Interviewer: The target is a bacterial protein containing a PEP-CTERM sorting domain: MKITTLLGLGAFALGLSGSALAAPFINGGFEDGNTNGWVTGGGDRGYIDNGSLSPENVLPGGSLYAGASSRSAVIGAGSLDPILGTRLGSTVYSGNYSYRIEDTYSGGYASAISQHVQNYTDSSIFFAWKAVLENGGHAESESALFKVVLRDDTTGNVLISRSYDAGGTGGGVDTRFSSFGEFFYTPQWQIEQLNIDSALSGHDFTLSLLAADCEWTGHTGYAYLDGFGAVLPPSGSVPLPGTLALMGLGLAGLGAVRRRKQA

The starting binder is a nanobody, numbered sequentially rather than by an antibody scheme: QVQLQESGGGLVQPGGSLRLSCAASGRTSNTFLSSWFRQAPGKEREFVAVAVKRGGATFYADSVQGRFTVSRDDAKNTVYLQMNSLKPEDTAVYYCAIKIQLTPDRFEDYWGQGTQVTVSA

Modelled complex:
């Protein structure tokens, strides 16, 4: 009797079990075409400076919560940014959809999105982002903002808080940002890695993100988000199989279509 | 249709106190925020304090935290700024503002004309 038959059946059963247990984020890439698994919110930023403004302020139960964020949207592949167009490049990192948090309007508004994950055992949380942060001369504490907060719900502590603002890190300090007029933006997808100390393995966490207009209402801030999970998904930037076949036929044909799995 | 009138400004010595009032009239039933701002000569207008209508949360600029208190009297449609331990750096024109919620993501701002506060020895 060959071991191969038993291993095949065992691998299938383990694969199904592992797949069901290995999905730490619901709809982490927004591939459902909606925000299933996510909590969204929005409201006025309340003139709070960037150091104190938190996603929780505009999520349900927050003091500044004014309703679900109608300024934010799921974005389909091939869509251009309304302000920067091709300067921003792709607006979807992987698959068919991304999430744009906030929009192109100003007015001192903030939008947030969050997901609670239970019994998280992976060493990191990954996601991809692009930001568009307008600054008309405001200080970092008052300018358009993109913020990431990871809270350990088991201990009640904020573990990680990272901020990108038009007047500071986004506005000429961080070389990942380019400029066009008053807009600072990331033409390349940025990979965020939130490391979790192994001592905290199995805790519950809430990941929350916020994008906000400037405090003084004249300048917009928004970001594109994709690929939330314990590992970063492959980028969708690989050329189409037909393009590879033409390059291969000019120089030889390619079998990459089967490996790529036509979308 | 919304009008705001500040009062209570004046000259005060360092360490002194003042209480500013902002009376609102007109269509104010959907007020979301009631706020105070100030503008010193040669500087941009800056945030001072805000009272959130729902739940009564308050927020303050770092420069006034612990010295200033914003409050509301809904029956009088008035917001107050109690300013204690005043410093020369607090010298400014103080403006009241309200933000009225029209829809979940649309707000309308209204401003008062301002009241002068001068803190000098």
């Amino acid at each position: 009797m060959k071991i191969t038959t038993l291993l095949g059946l065992g691998a299938f059963a383990l694969g199904l079990s592992g797949s069901a247990l290995a999905a730490p984020f619901i709809n982490g890439g927004f591939e459902d075409g909606n925000t299933n698994g996510w909590v969204t919110g929005g409201g006025d930023r309340g003139y709070i400076d960037n150091g104190s403004l938190s996603p929780e302020n505009v999520l349900p139960g927050g003091s500044l919560y004014a309703g679900a964020s109608s300024r934010s949207a799921v974005i389909g592949a091939g869509s251009l940014d309304p302000i920067l167009g091709t300067r921003l490049g792709s607006t979807v990192y992987s698959g068919n959809y991304s999430y744009r948090i906030e929009d192109t309007y100003s007015g001192g508004y903030a939008s947030a999105i969050s997901q609670h994950v239970q019994n998280y055992t992976d060493s990191s949380i990954f996601f991809a982002w692009k930001a568009v942060l307008e600054n008309g001369g405001h200080a970092e504490s008052e300018s358009a903002l993109f913020k990431v907060v990871l809270r350990d719900d088991t201990t009640g502590n904020v573990l990680i808080s990272r901020s990108y603002d038009a007047g500071g890190t986004g506005g000429g300090v961080d070389t990942r940002f380019s400029s066009f007029g008053e807009f600072f933006y990331t033409p390349q997808w940025q990979i965020e890695q939130l490391n979790i100390d192994s001592a905290l393995s199995g805790h519950d966490f809430t990941l929350s993100l916020l994008a906000a207009d400037c405090e003084w209402t004249g300048h917009t801030g928004y970001a594109y988000l994709d690929g939330f999970g314990a590992v970063l998904p492959p980028s969708g930037s690989v050329p189409l199989p037909g393009t590879l076949a033409l390059m291969g036929l000019g120089l030889a044909g390619l079998g990459a279509v089967r490996r790529r799995k036509q979308a | 249709q919304v009008q705001l009138q500040e009062s209570g400004g004046g000259l005060v010595q360092p360490g002194g106190s003042l209480r500013l009032s902002c009376a609102a009239s007109g269509r104010t039933s959907n007020t979301f925020l009631s706020s105070w701002f100030r503008q010193a000569p040669g500087k941009e207008r800056e945030f001072v304090a805000v009272a959130v209508k729902r739940g009564g949360a308050t927020f303050y600029a770092d420069s006034v935290q612990g010295r200033f208190t914003v409050s509301r009297d809904d029956a009088k449609n008035t917001v107050y700024l109690q300013m204690n331990s005043l410093k020369p750096e607090d010298t400014a024109v103080y403006y009241c503002a309200i933000k009225i919620q029209l829809t979940p993501d649309r707000f309308e701002d209204y401003w008062g004309q301002g009241t002068q506060v001068t803190v000098s020895a």

Where does it sit?

Designer: On a site made mostly of loops, including target Tyr47 and the stretch from Gly61 to Ala66, with Asp44 and Tyr109 on strands. Every structure and outcome here is a computational prediction, not a measurement.

Interviewer: Each mutant is compared with the template, the best design so far. Does changing binder Arg54 to Leu, Pro104 to Trp and Phe107 to Tyr damage binding?

Designer: It does; predicted binding suffers badly. In the template, Arg54 hydrogen-bonds to the backbone of target Tyr65, Pro104's backbone bonds to target Tyr109, and Phe107 rests against target Asp44 and Tyr109. The mutant has no reliable pose, and no single replacement can be blamed.

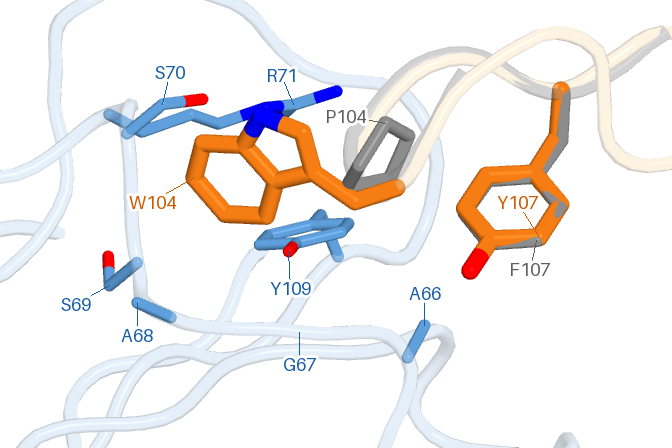
Pro104 to Trp and Phe107 to Tyr, overlaid on the template pose near target Arg71 and Tyr109, with old side chains gray, new ones orange and target residues blue. Only one of the repeated predictions is pictured each time, with dashes for its possible hydrogen bonds; the text goes by what most predictions agree on, which may be fewer bonds.

Interviewer: Could Val52 to Asn, in CDR2, weaken the interaction?

Designer: Yes, it likely weakens it greatly. Valine only grazes target Ser63 and Leu64, so that slight contact hardly explains why the mutant cannot be placed with confidence.

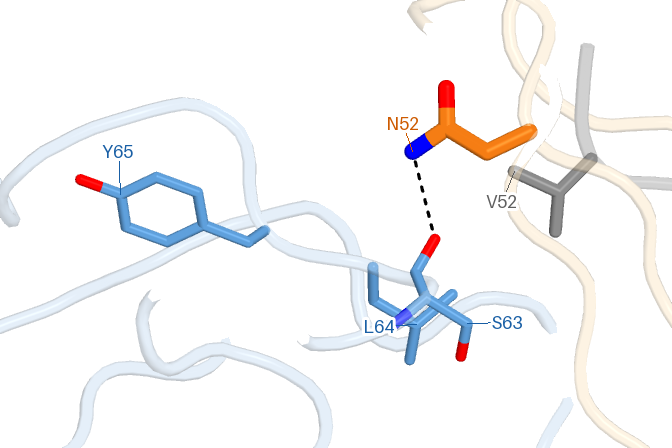
Val52 to Asn beside target Ser63, Leu64 and Tyr65.

Interviewer: What do Phe32 to Tyr, Gln101 to Lys and Thr103 to Ser together do to the strength of the complex?

Designer: They are predicted to weaken it. Tyrosine's hydroxyl adds hydrogen bonds to the backbone of target Asp44 and Leu64, and Lys101 bonds to that of target Ala66, which glutamine only brushed. Position 103 has no stable contact either way. Binder Arg45 leaves target Trp216, but the cause of the decline is unclear.

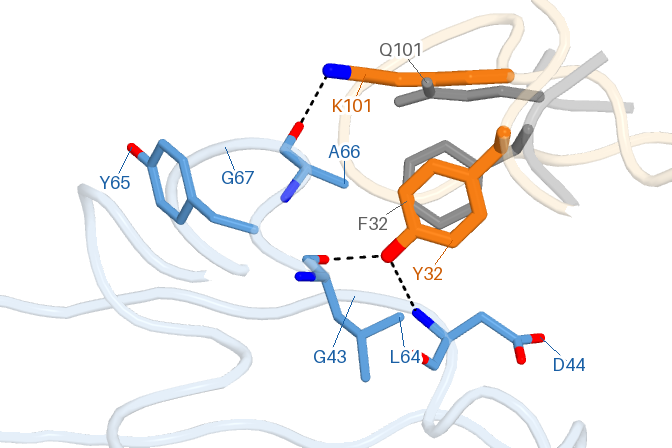
Phe32 to Tyr and Gln101 to Lys near target Asp44, Leu64 and Ala66.

Interviewer: How does Phe107 to Trp, in CDR3, alter recognition of the target?

Designer: Predicted recognition worsens sharply, leaving no dependable pose. The larger ring may not fit against target Asp44 and Tyr109 as this template sits.

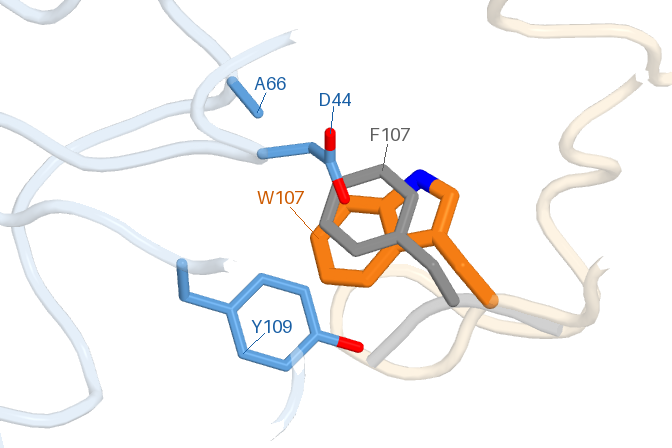
Phe107 to Trp near target Asp44, Ala66 and Tyr109.

Interviewer: Is binding enhanced by Ala57 to Gln, in CDR2?

Designer: No, it is predicted to be essentially unaltered. Glutamine hydrogen-bonds to target Ser63, which alanine scarcely reaches, and binder Val52 settles against that serine too. Binder Arg45 loses target Trp216, perhaps offsetting those gains. The template keeps alanine.

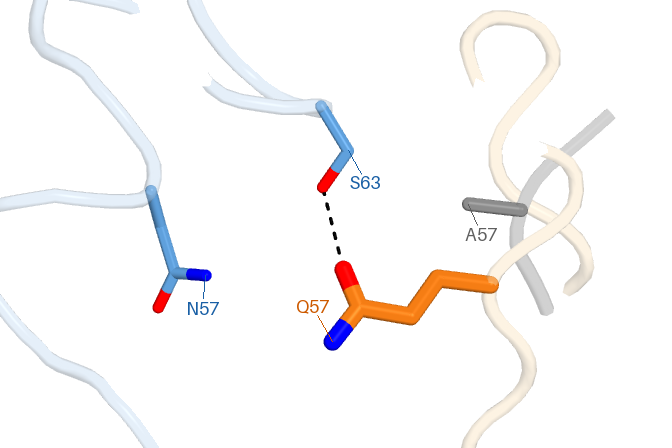
Ala57 to Gln near target Asn57 and Ser63.

Interviewer: Will Arg54 to Asn, also in CDR2, let the binder engage more strongly?

Designer: Yes, more strongly, by prediction. Arginine's hydrogen bond to the backbone of target Tyr65 disappears and asparagine makes no lasting contact, so the contacts don't explain it. Perhaps a shorter, uncharged side chain lets the loop settle more easily. This becomes the template.

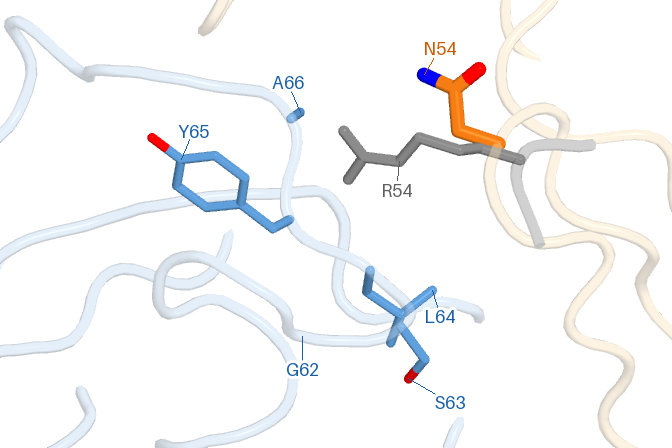
Arg54 to Asn beside the target stretch from Gly62 to Ala66.

Interviewer: On that template, does combining Phe32 to Tyr, Val52 to Asn and Phe107 to Trp damage binding?

Designer: It doesn't; predicted binding improves, and all three are carried forward. Tyr32 adds hydrogen bonds to the backbone of target Asp44 and Leu64, which phenylalanine cannot make. Where valine leaned on target Leu64, Asn52's amide bonds to the backbone of target Gly62, Ser63 and Tyr65. Trp107 keeps target Asp44 and Tyr109 and also covers Gly43. The pose shifts, with binder Leu33 moving from target Tyr47 to Leu64.

Interviewer: Yet each appeared in a poorer mutant earlier.

Designer: Yes, so they seem to depend on one another, on Asn54, or both. None earns the credit alone.

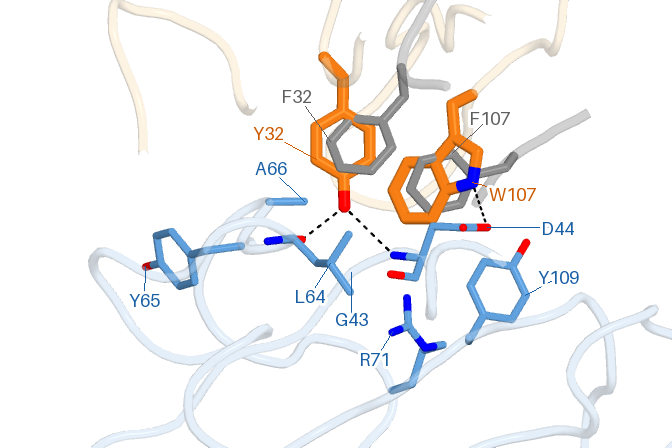
Phe32 to Tyr and Phe107 to Trp near target Gly43, Asp44, Leu64 and Tyr109.

Interviewer: Could Leu33 to Arg, Thr58 to Ser and Lys99 to Ile weaken the interaction?

Designer: Yes, they likely weaken it severely, and no credible pose emerges. The mutant puts a charge where Leu33 meets hydrophobic target Leu64, and removes Lys99's salt bridge with target Asp44. Either could be costly, while Thr58 only skims target Ser63.

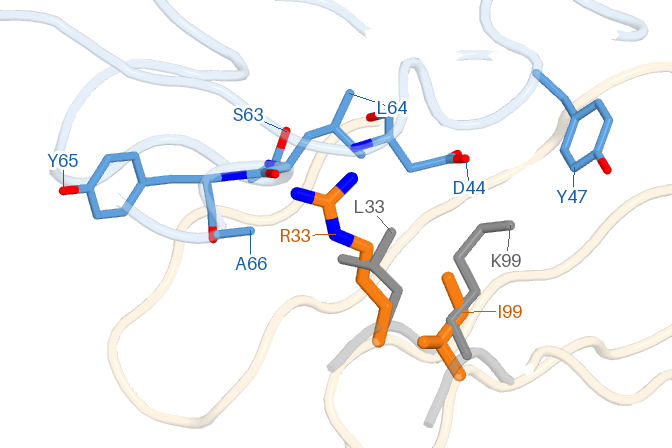
Leu33 to Arg and Lys99 to Ile, overlaid on the template pose near target Asp44 and Leu64.

Interviewer: What does Val50 to Pro, at the start of CDR2, do to the complex?

Designer: It weakens it greatly in the prediction, leaving the pose uncertain. Valine sits against target Leu64. Proline, rigid and lacking a backbone NH, may distort the strand supporting that contact.

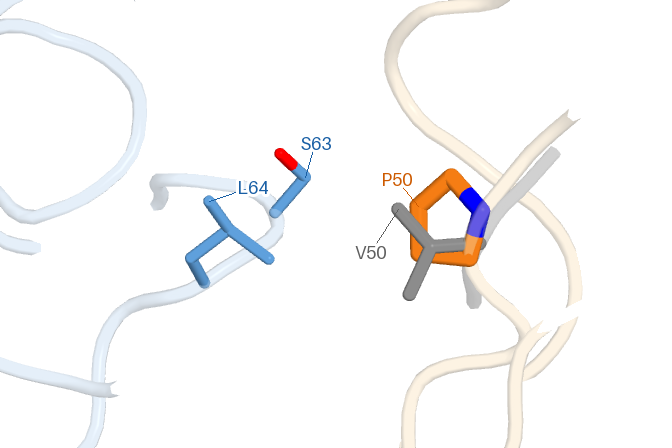
Val50 to Pro, overlaid on the template pose near target Ser63 and Leu64.

Interviewer: How do Asn52 to Leu, Lys53 to Tyr and Asp109 to Thr alter recognition?

Designer: Modelled recognition becomes far worse, with no convincing placement. Leucine's side chain cannot reproduce Asn52's three bonds to the target backbone. Binder Lys53 and Asp109 have no persistent contacts in this template, which makes position 52 the main suspect, though it isn't isolated.

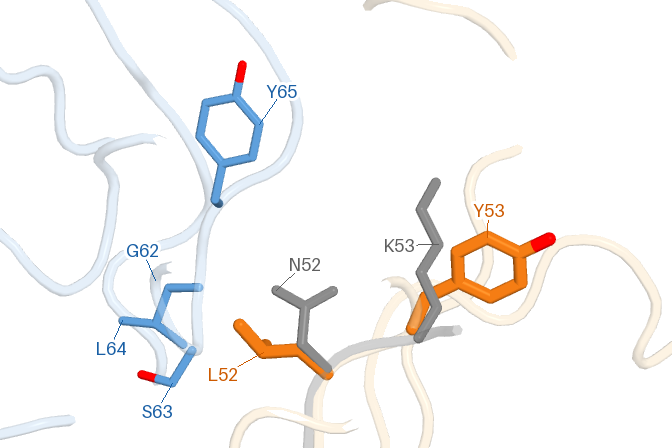
Asn52 to Leu and Lys53 to Tyr, overlaid on the template pose beside target Gly62 to Tyr65.

Interviewer: Is binding enhanced by Tyr32 to Ser, in CDR1?

Designer: No, predicted binding is greatly diminished and the pose is unresolved. Serine keeps a hydroxyl but is probably too short to reach the backbone of target Asp44 and Leu64, or to cover Leu64, Tyr65 and Ala66 as the ring does.

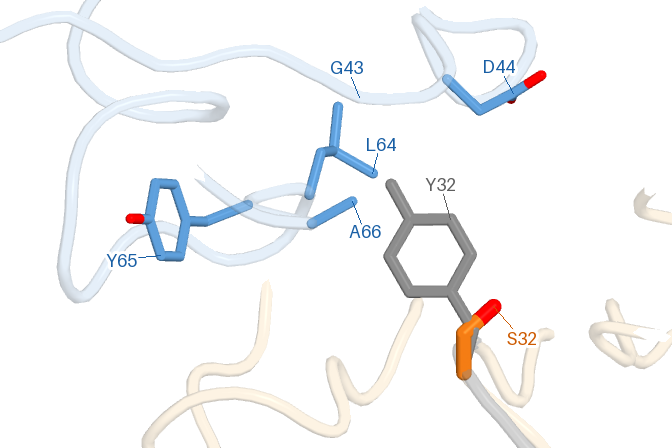
Tyr32 to Ser, overlaid on the template pose near target Asp44, Leu64 and Ala66.

Interviewer: Will Tyr32 to Leu, Val50 to Phe and Thr58 to Leu let the binder engage more strongly?

Designer: No, far less strongly, the prediction says, and it offers no trustworthy pose. Leu32 gives up tyrosine's hydrogen bonds, Phe50 may crowd target Leu64, and Leu58 puts a greasy group near polar target Ser63. Their effects can't be separated.

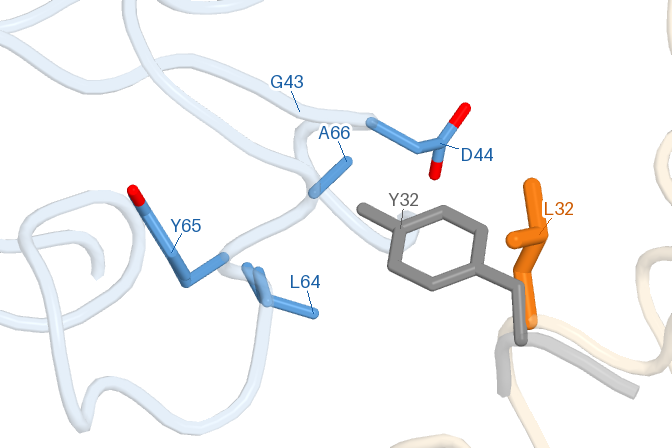
Tyr32 to Leu, overlaid on the template pose near target Asp44, Leu64 and Tyr65.

Interviewer: Does Phe59 to Gln, in CDR2, damage binding?

Designer: It doesn't; computed binding improves. Phenylalanine lies against target Ile48, Ser52 and Asn57, a largely polar patch. Glutamine instead hydrogen-bonds to the backbone of target Ser52 and to target Asn57 and Ser63, so an amide appears the better match. Gln59 joins the template.

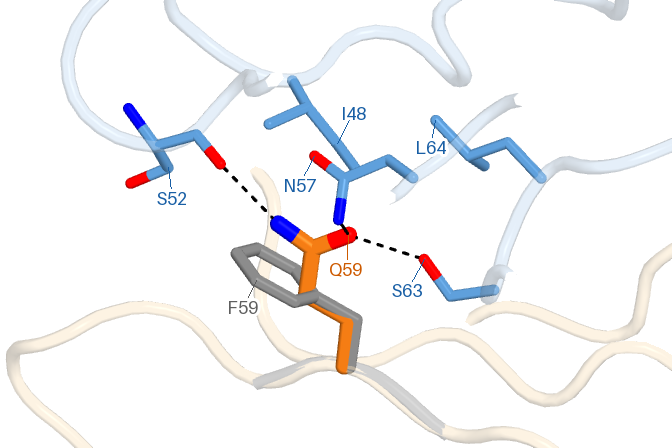
Phe59 to Gln among target Ile48, Ser52, Asn57 and Ser63.

Interviewer: Could Tyr32 to Arg weaken the interaction?

Designer: Unlikely; it should stay similar. Arginine loses both bonds to the target backbone and touches only target Ala66. However, binder Lys99 gains contact with target Gly46 and Tyr47, and binder Asp105 forms a salt bridge with target Arg71, which may compensate. Arginine's length may also fill space that serine cannot. Tyrosine stays.

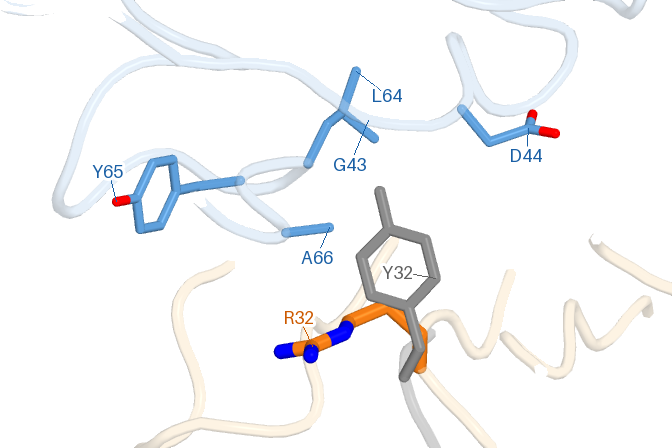
Tyr32 to Arg near target Asp44, Leu64 and Ala66.

Interviewer: What does Asn54 to Ser do to the strength of the complex?

Designer: Nothing notable is predicted. Neither small polar residue holds a contact with the target, which fits that result. Asparagine remains.

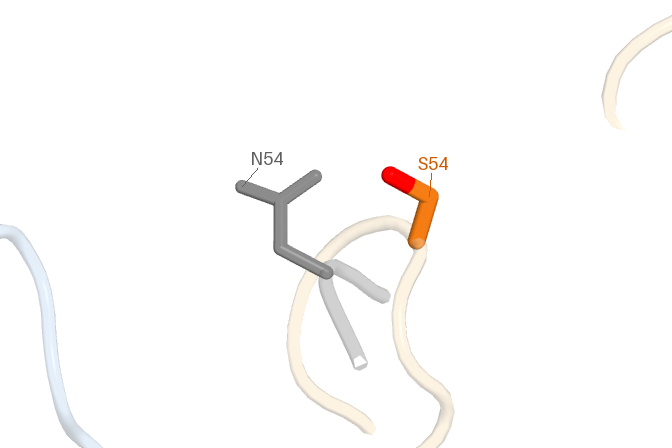
Asn54 to Ser, with no target residue close enough to be drawn.

Interviewer: How do Tyr32 to Asn, Thr58 to Asp and Asp105 to Leu alter recognition?

Designer: Predicted recognition deteriorates badly, with no settled pose. Asn32 may be too short, like serine. Asp58 adds charge near target Ser63, and Leu105 removes an acid beside target Arg71, although the template's bond there comes from the backbone. Any of them could contribute.

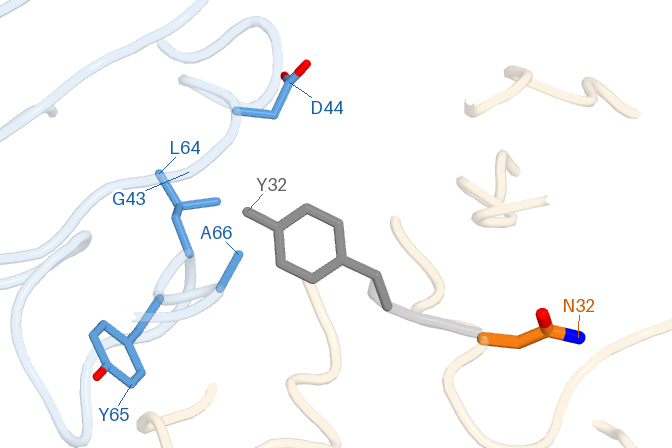
Tyr32 to Asn, overlaid on the template pose near target Asp44, Leu64 and Ala66.

Interviewer: Which design comes out best overall?

Designer: The one carrying Phe32 to Tyr, Val52 to Asn, Arg54 to Asn, Phe59 to Gln and Phe107 to Trp. It is predicted to bind far better than the start, with a confidently modelled interface: QVQLQESGGGLVQPGGSLRLSCAASGRTSNTYLSSWFRQAPGKEREFVAVANKNGGATQYADSVQGRFTVSRDDAKNTVYLQMNSLKPEDTAVYYCAIKIQLTPDRWEDYWGQGTQVTVSA

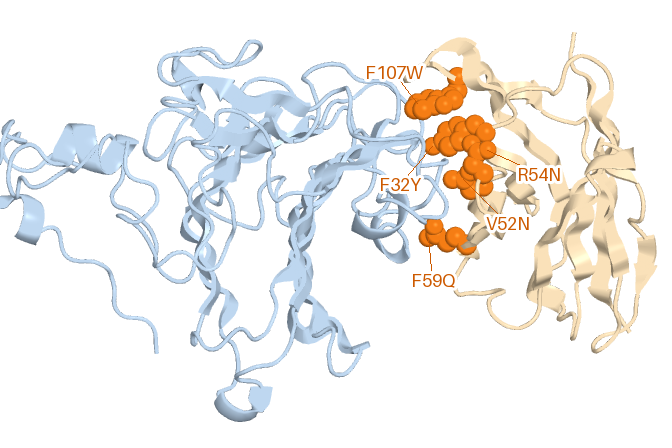
The whole final complex, with the target pale blue, the binder pale orange and the changed side chains as orange spheres.

Interviewer: So what does this target want from a binder?

Designer: The predictions favor hydrogen bonds to its loop backbone, surrounded by close packing. On the binder, that means a long side chain at 32, with tyrosine bonding and arginine tolerated, amides at 52 and 59, and a small polar residue at 54. Asn52 and Trp107 are favored only together with Tyr32 and Asn54.

Binder Leu33 and Val50 supply hydrophobic cover for target Leu64, and Lys99 pairs with target Asp44. Binder Trp107 spans target Gly43, Asp44, Ala66 and Tyr109, while Asp105's backbone holds target Arg71. Framework Phe37 and Trp111, with binder Asp109, meet target Tyr47.

The predictions argue against a short residue at 32, proline at 50 and, more tentatively, a charge at 33 or loss of the lysine at 99 or the amide at 52.